Designing a nanobody against a Pseudomonadota peptidase

The target is a peptidase from Pseudomonadota, or possibly one domain of it: MKRIHIFKAGNHTSSQGQSLSFTEDHLKASVEAYDPSLHEAPIVIGHPKGNAPAWGWVSSLSYGEDGLTASPDQVDANFEELVQAGRFKKVSASFYPPDSANNPVPGVFYLRHVGFLGAQPPAIKGLKGVDFPKMN

The binder is a nanobody that starts as: QVQLVQSGGGLVQAGGSLRLSCAASVRFSSIILMGWYRQAPGKQRELVADIYDDGGTEYADSGKGRFTISRDNAKNTVYLQMNRLKPEDTAVYYCHAILHGGTLIHAWGQGTQVTVSS

The two are predicted to dock like this:
């Protein structure tokens, strides 16, 4: 499965309506902090809160001209087929905020999961935390 | 093997309402995501609405505010309530389900015609 463009710098509105500004330095810090041995971000369908199935894992992050990119690993073959068939129109990044008690590396936005979404930017019920839909 | 059986649909006057149903026959799988697609004559198939296992919903712009997706987890059934129907809503409506059965499993329903007369 190809590398996934998951986020970029700028002003974002979370799925819960919270507005946040992300600088390039914020995202570069997220790349440097990401350590799968502390928390390996699952690739999921939707914005699950709890113990949801992972269809792959993020082995590493990088930052470049196109923003934040995730390198997938251990991807389910049927999930990859659905991705390539266009079942999911959007990719969403979810982060632990810098001041969250659950953040593995306090002080940075730490990647929680990468969510694949089927429709327009989501109206999320029942999810907690700060989730950001990917730009078109 | 998962089988999706659709019901509902039919002919309705503009401004009317319809409720579509899609029931999944499951064995050892849990449903992660169910959704509705539609295909009008001469057009590409488009997503209408999705509902996730936690009850979260997503709507395409074309039906937002008029359509409501819901699910009954005990019956493995998803519904699409369509209000204030327009002739532009005329299409074959398909449900799609994504399930966890040790690996990802998915299936399409057989399709249900919805026709909205002006």

Residues are numbered sequentially along each chain, not by an antibody scheme. All structures and binding effects described here are computed estimates, and it would take experiments to confirm them.

The site on the target includes a largely hydrophobic patch, where strand residues I45 and W55 meet helix residues N78, F79 and L82. Target loops add G46 and H47, R87 and F88, and G118 and A119.

In the starting binder, I32 and L33 of CDR1 lie against target I45, while Y52 and E58 of CDR2 hydrogen bond to the target backbone at G118 and A119. From CDR3, I98, H100, L104 and H106 cover the area around target W55 and L82. Binder Y37, D50 and H96 make polar contacts with target R87. Each mutant is built from, and compared with, the best design so far, called the incumbent.

What does Y52F do to the starting design? Binder Y52 rests against target I45 and G46 and hydrogen bonds to the backbone of G118. Predicted binding is greatly reduced, and the mutant cannot be placed reliably on the target. Phenylalanine keeps the ring and lacks only the hydroxyl, which suggests that the hydrogen bond helps hold CDR2 in position.

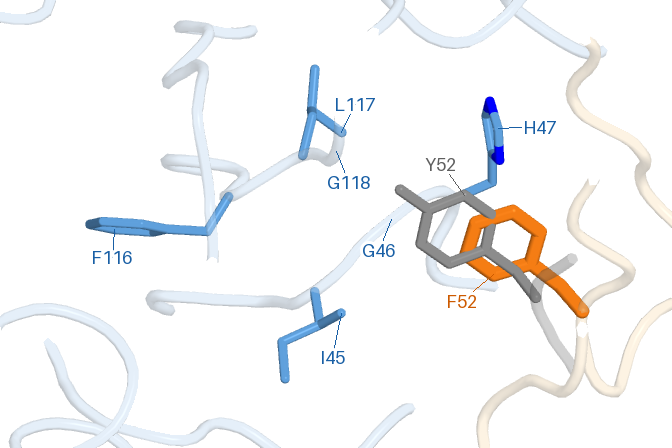
Binder change Y52F, with the old side chain in gray, the new one in orange, and target residues including I45, G46 and G118 in blue. Only one of the repeated predictions is pictured each time, with dashes for its possible hydrogen bonds; the text counts only contacts that most of the models share.

How does the binder respond to G56Y, T103R and H106E together? G56 in CDR2 has no lasting contact with the target, while in CDR3, T103 hydrogen bonds to target D76 and H106 lies against target L82. Predicted binding is improved, and this mutant becomes the incumbent.

Y56 now meets target H47, and E106 keeps the contact with target L82 while adding a salt bridge to R87. R103 gives up the bond to target D76 and only grazes N78. Target R87 also loses its salt bridge with binder D50, its hydrogen bond with H96 and its packing against Y37. The added contact at 56 and the new charge pair may outweigh these losses, but no single change can be credited.

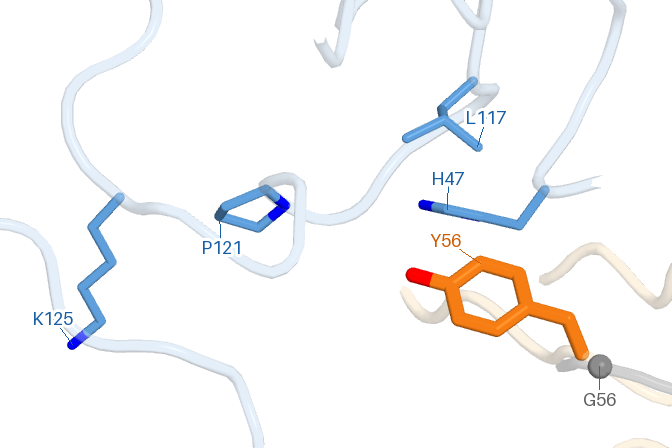
Binder change G56Y beside target H47, L117, P121 and K125.

What happens with L104K? Binder L104, in CDR3, sits among target I45, W55, N78, F79 and L82. The change sharply reduces predicted binding and leaves no dependable model of the complex. A likely reason is that lysine brings a charge into a mostly nonpolar pocket, where little would compensate it for the water it must shed.

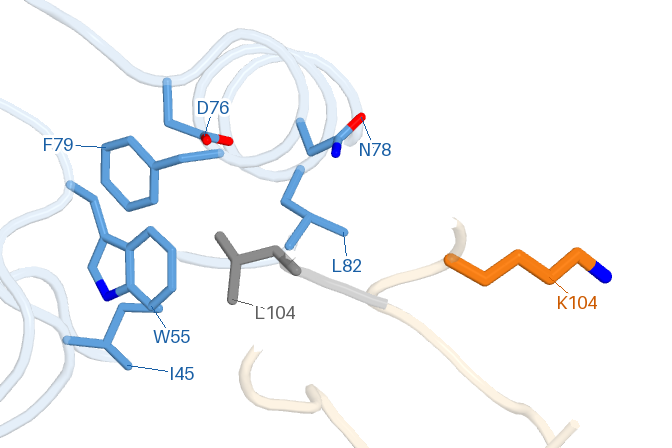
Binder change L104K, laid onto the incumbent's pose, among target I45, W55, F79 and L82.

How does an aromatic side chain fare there, in L104Y? The leucine being replaced touches the same target residues, I45 and W55 in the strands and N78, F79 and L82 in the helix. Predicted binding is again greatly reduced, and no convincing pose emerges. Tyrosine offers plenty of nonpolar surface, but its long, rigid ring and polar tip probably do not fit a space that suits leucine.

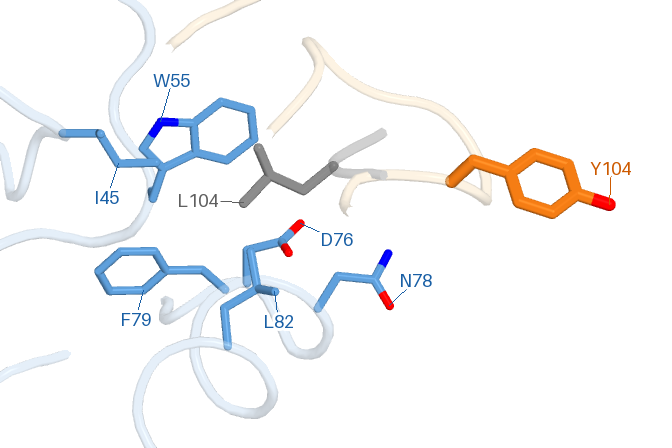
Binder change L104Y, overlaid on the incumbent's pose, with target I45, W55, N78, F79 and L82.

What comes of combining Y52I, R103Y and L104S? Binder Y52 contacts target I45 and G46 and bonds to G118, R103 just brushes target N78, and L104 occupies the hydrophobic pocket. Predicted binding is reduced by a wide margin, with no trustworthy placement of the binder. Isoleucine cannot make the tyrosine's hydrogen bond, and serine would leave much of the pocket empty. Either could be responsible, and the effect of R103Y cannot be separated from theirs.

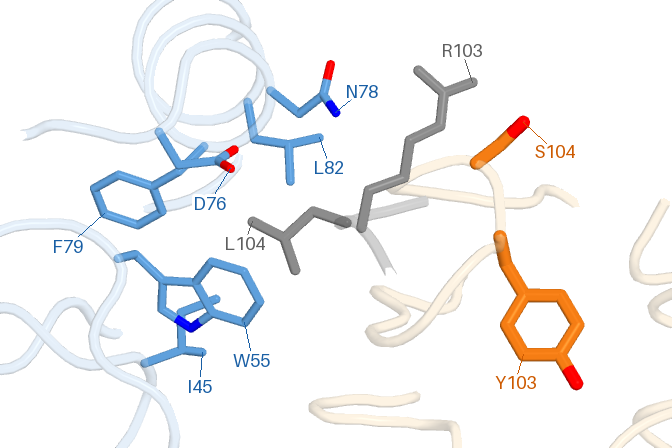
Binder changes L104S and R103Y, laid onto the incumbent's pose, near target W55, D76, N78 and L82.

What is the effect of E58F? In the incumbent, E58 of CDR2 lies along target L117, G118 and A119 and hydrogen bonds to the backbone of G118. This mutant has reduced predicted binding. The phenylalanine still touches target G118 and A119, but the hydrogen bond and the L117 contact are gone. The exposed backbone of this loop seems better served by a polar partner than by a nonpolar ring.

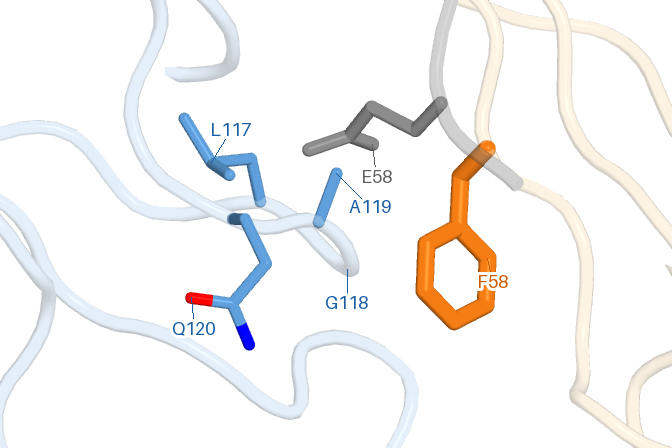
Binder change E58F next to target L117, G118, A119 and Q120.

Where does Y56V lead? Binder Y56, introduced earlier, leans on target H47. Predicted binding is improved, so V56 joins R103 and E106 in the new incumbent. Valine also contacts target H47, showing that an aromatic ring is not needed to reach it. The contacts do not explain the gain, although a compact side chain may simply be easier to accommodate.

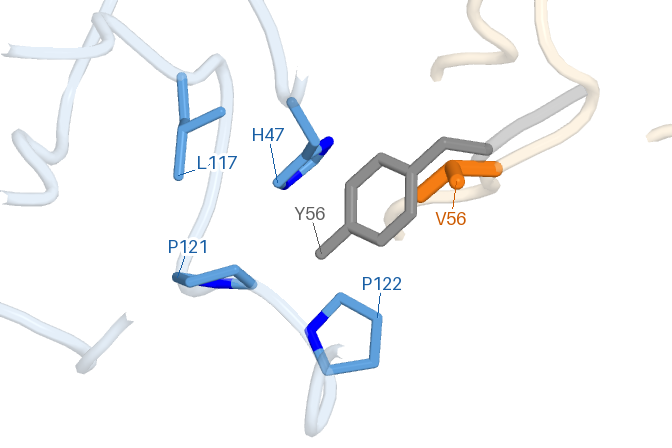
Binder change Y56V with target H47, L117, P121 and P122.

What does L33Y do in CDR1? Binder L33 now makes only glancing contact with target I45. The result is a large reduction in predicted binding, and the mutant finds no well-defined position on the target. The leucine's faint contact does not account for such a loss. Perhaps the bulky, stiff ring crowds the interface or neighbouring binder residues.

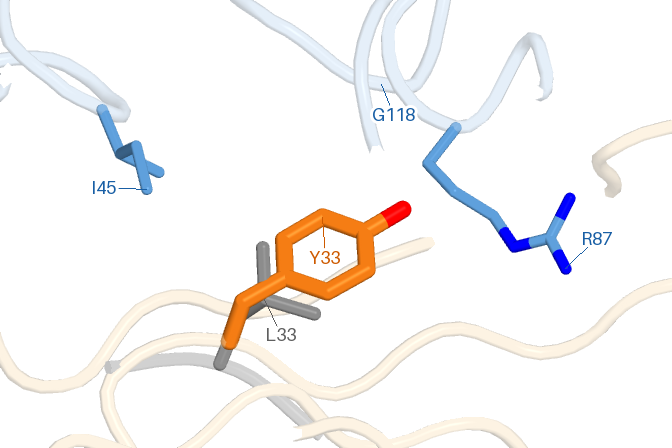
Binder change L33Y near target I45, R87 and G118.

How does a small polar residue compare at 58, in E58S? In the current incumbent, E58 lies against target G118 and A119 and hydrogen bonds to the backbone of both. Predicted binding is reduced. Serine only skims target A119 and Q120, although binder L47 picks up a contact with A119. Serine is probably too short to bond to the loop. Together with E58F, this suggests that the position needs both reach and a hydrogen bond acceptor.

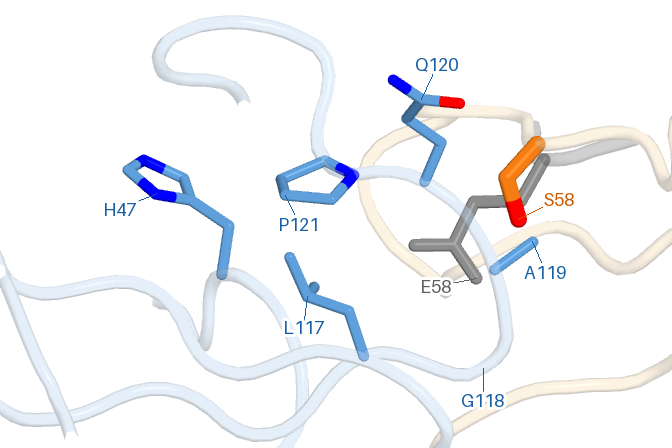
Binder change E58S alongside target residues including G118, A119 and Q120.

What follows from Y52F, T57I and L104H in one mutant? Binder Y52 now touches target G46 and H47 and still bonds to G118, T57 grazes target P122, and L104 sits between the target's strands and helix. Predicted binding is severely reduced, and the modelled pose is too uncertain to interpret. Y52F was damaging alone in the starting design, and histidine brings a polar ring to the hydrophobic pocket, so both may contribute. Nothing here isolates T57I.

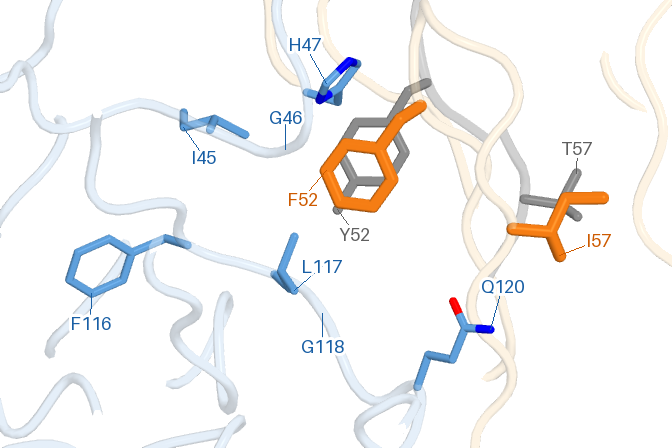
Binder changes Y52F and T57I, with target residues including G46, H47, G118 and Q120.

What about the uncharged amide of L104Q? Binder L104 is still nestled against target I45, W55, N78, F79 and L82. Glutamine greatly reduces predicted binding, and no reliable complex is obtained. Since it is neutral and not far from leucine in size, polarity appears to be costly here even without a charge or a large ring.

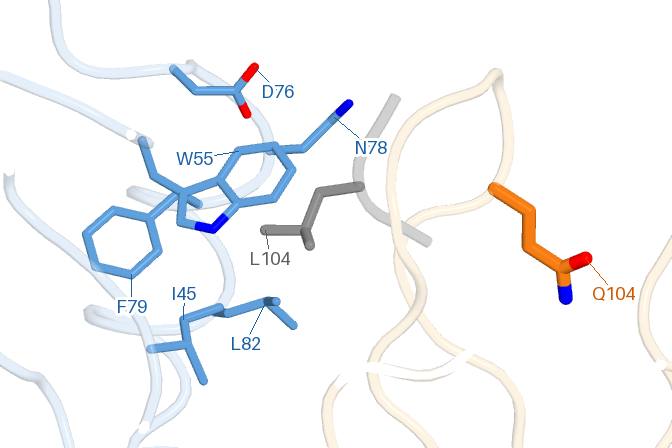
Binder change L104Q, superimposed on the incumbent's pose, among target I45, W55, F79 and L82.

What happens when Y52G removes a side chain altogether? The binder's tyrosine lies on target G46 and H47 and bonds to the backbone of G118. Predicted binding is heavily reduced. Glycine keeps no consistent contact with the target, and binder H100 loses target P53, while binder H96 gains a contact with target R87. The loss of both the ring's packing and the hydroxyl's bond is the likely cause, in keeping with Y52F.

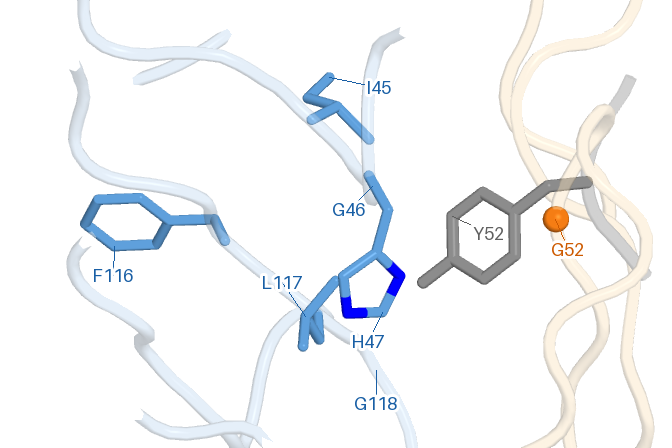
Binder change Y52G facing target residues including I45, G46, H47 and G118.

How does L33R compare with the incumbent? Binder L33 has only its light touch on target I45. With arginine, predicted binding is improved, and the change is carried forward.

R33 hydrogen bonds to the backbone of target R87. Elsewhere, binder H96 gains packing against R87 and binder E106 loses it, though its salt bridge remains. Binder I32 and H100 lose their contacts with target W55 and P53, respectively. Arginine is large, so size alone cannot explain the result of L33Y. Its flexible chain probably threads through to a backbone carbonyl in a way that a rigid ring cannot.

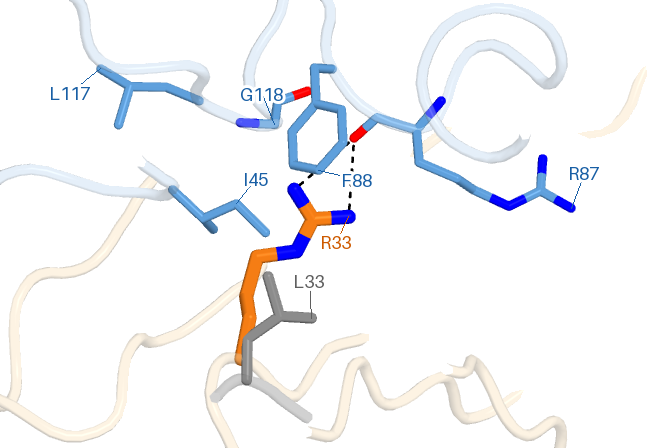
Binder change L33R with target I45, R87, F88, L117 and G118.

What does Y59M bring? Binder Y59, in CDR2, only just reaches target A119. Predicted binding is essentially unchanged, and the incumbent keeps its tyrosine. Methionine makes similarly faint contact with target A119 and Q120, so neither side chain seems to contribute much to the interface.

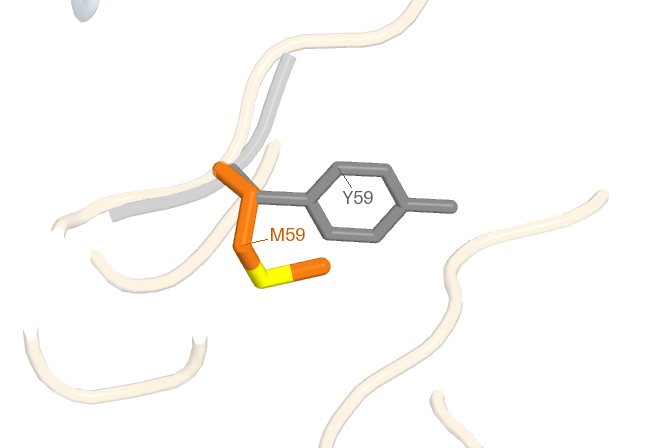
Binder change Y59M, with no target residue close enough to be drawn.

What is the effect of L104N? The binder's leucine again contacts target I45, W55, N78, F79 and L82. Predicted binding is strongly reduced, and the mutant has no credible docked arrangement. Asparagine branches much as leucine does but ends in a polar amide, which suggests that a similar outline is not enough without a nonpolar surface.

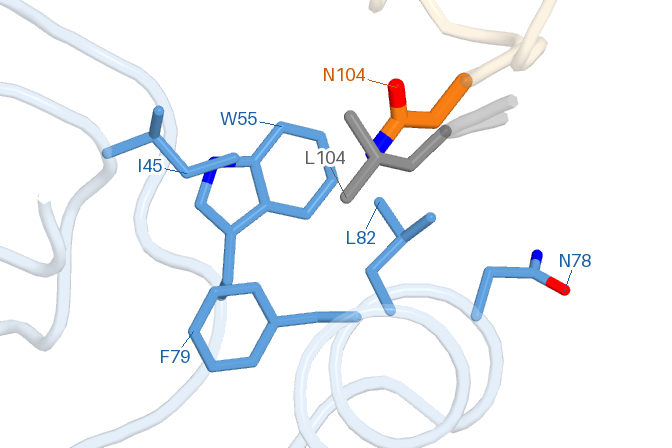
Binder change L104N, laid onto the incumbent's pose, among target I45, W55, N78, F79 and L82.

The best design overall carries L33R, G56V, T103R and H106E. Its predicted binding is greatly improved over the start, and its interface is modelled with confidence.

Its sequence is: QVQLVQSGGGLVQAGGSLRLSCAASVRFSSIIRMGWYRQAPGKQRELVADIYDDGVTEYADSGKGRFTISRDNAKNTVYLQMNRLKPEDTAVYYCHAILHGGRLIEAWGQGTQVTVSS

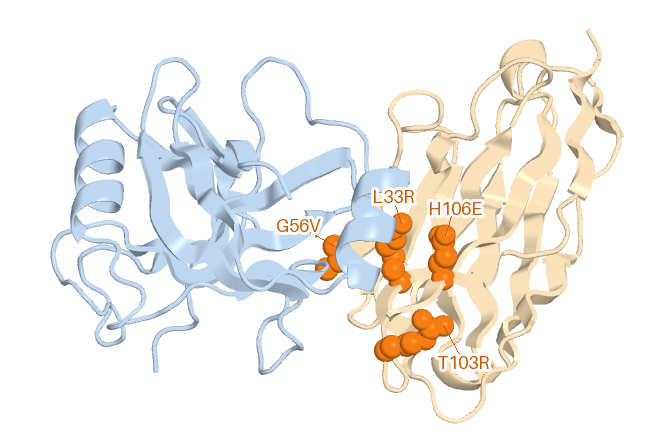
The whole final complex, with the target in pale blue, the binder in pale orange, and the side chains that differ from the start as orange spheres.

Against this target, the predictions favor a binder that fills the hydrophobic pocket and hydrogen bonds to the backbone of the nearby loops. Binder position 104 is best served by leucine, set against target I45, W55, F79 and L82, with binder I32, I98 and H100 covering the surrounding surface. Position 52 calls for tyrosine, hydroxyl included, and position 58 for the reach and carboxylate of glutamate, both bonding to the backbone of target G118.

Around target R87, the predictions favor arginine at binder 33 to meet the backbone. Glutamate at binder 106 pairs with the charge of R87, although its benefit, like that of R103, is seen only as part of a combined change. At binder 56, valine is preferred to tyrosine beside target H47, and position 59 accepts methionine about as well as tyrosine. The changes to avoid in the binder are charged, polar or bulky aromatic side chains at 104, loss of the hydroxyl at 52, a short or nonpolar residue at 58, and tyrosine at 33.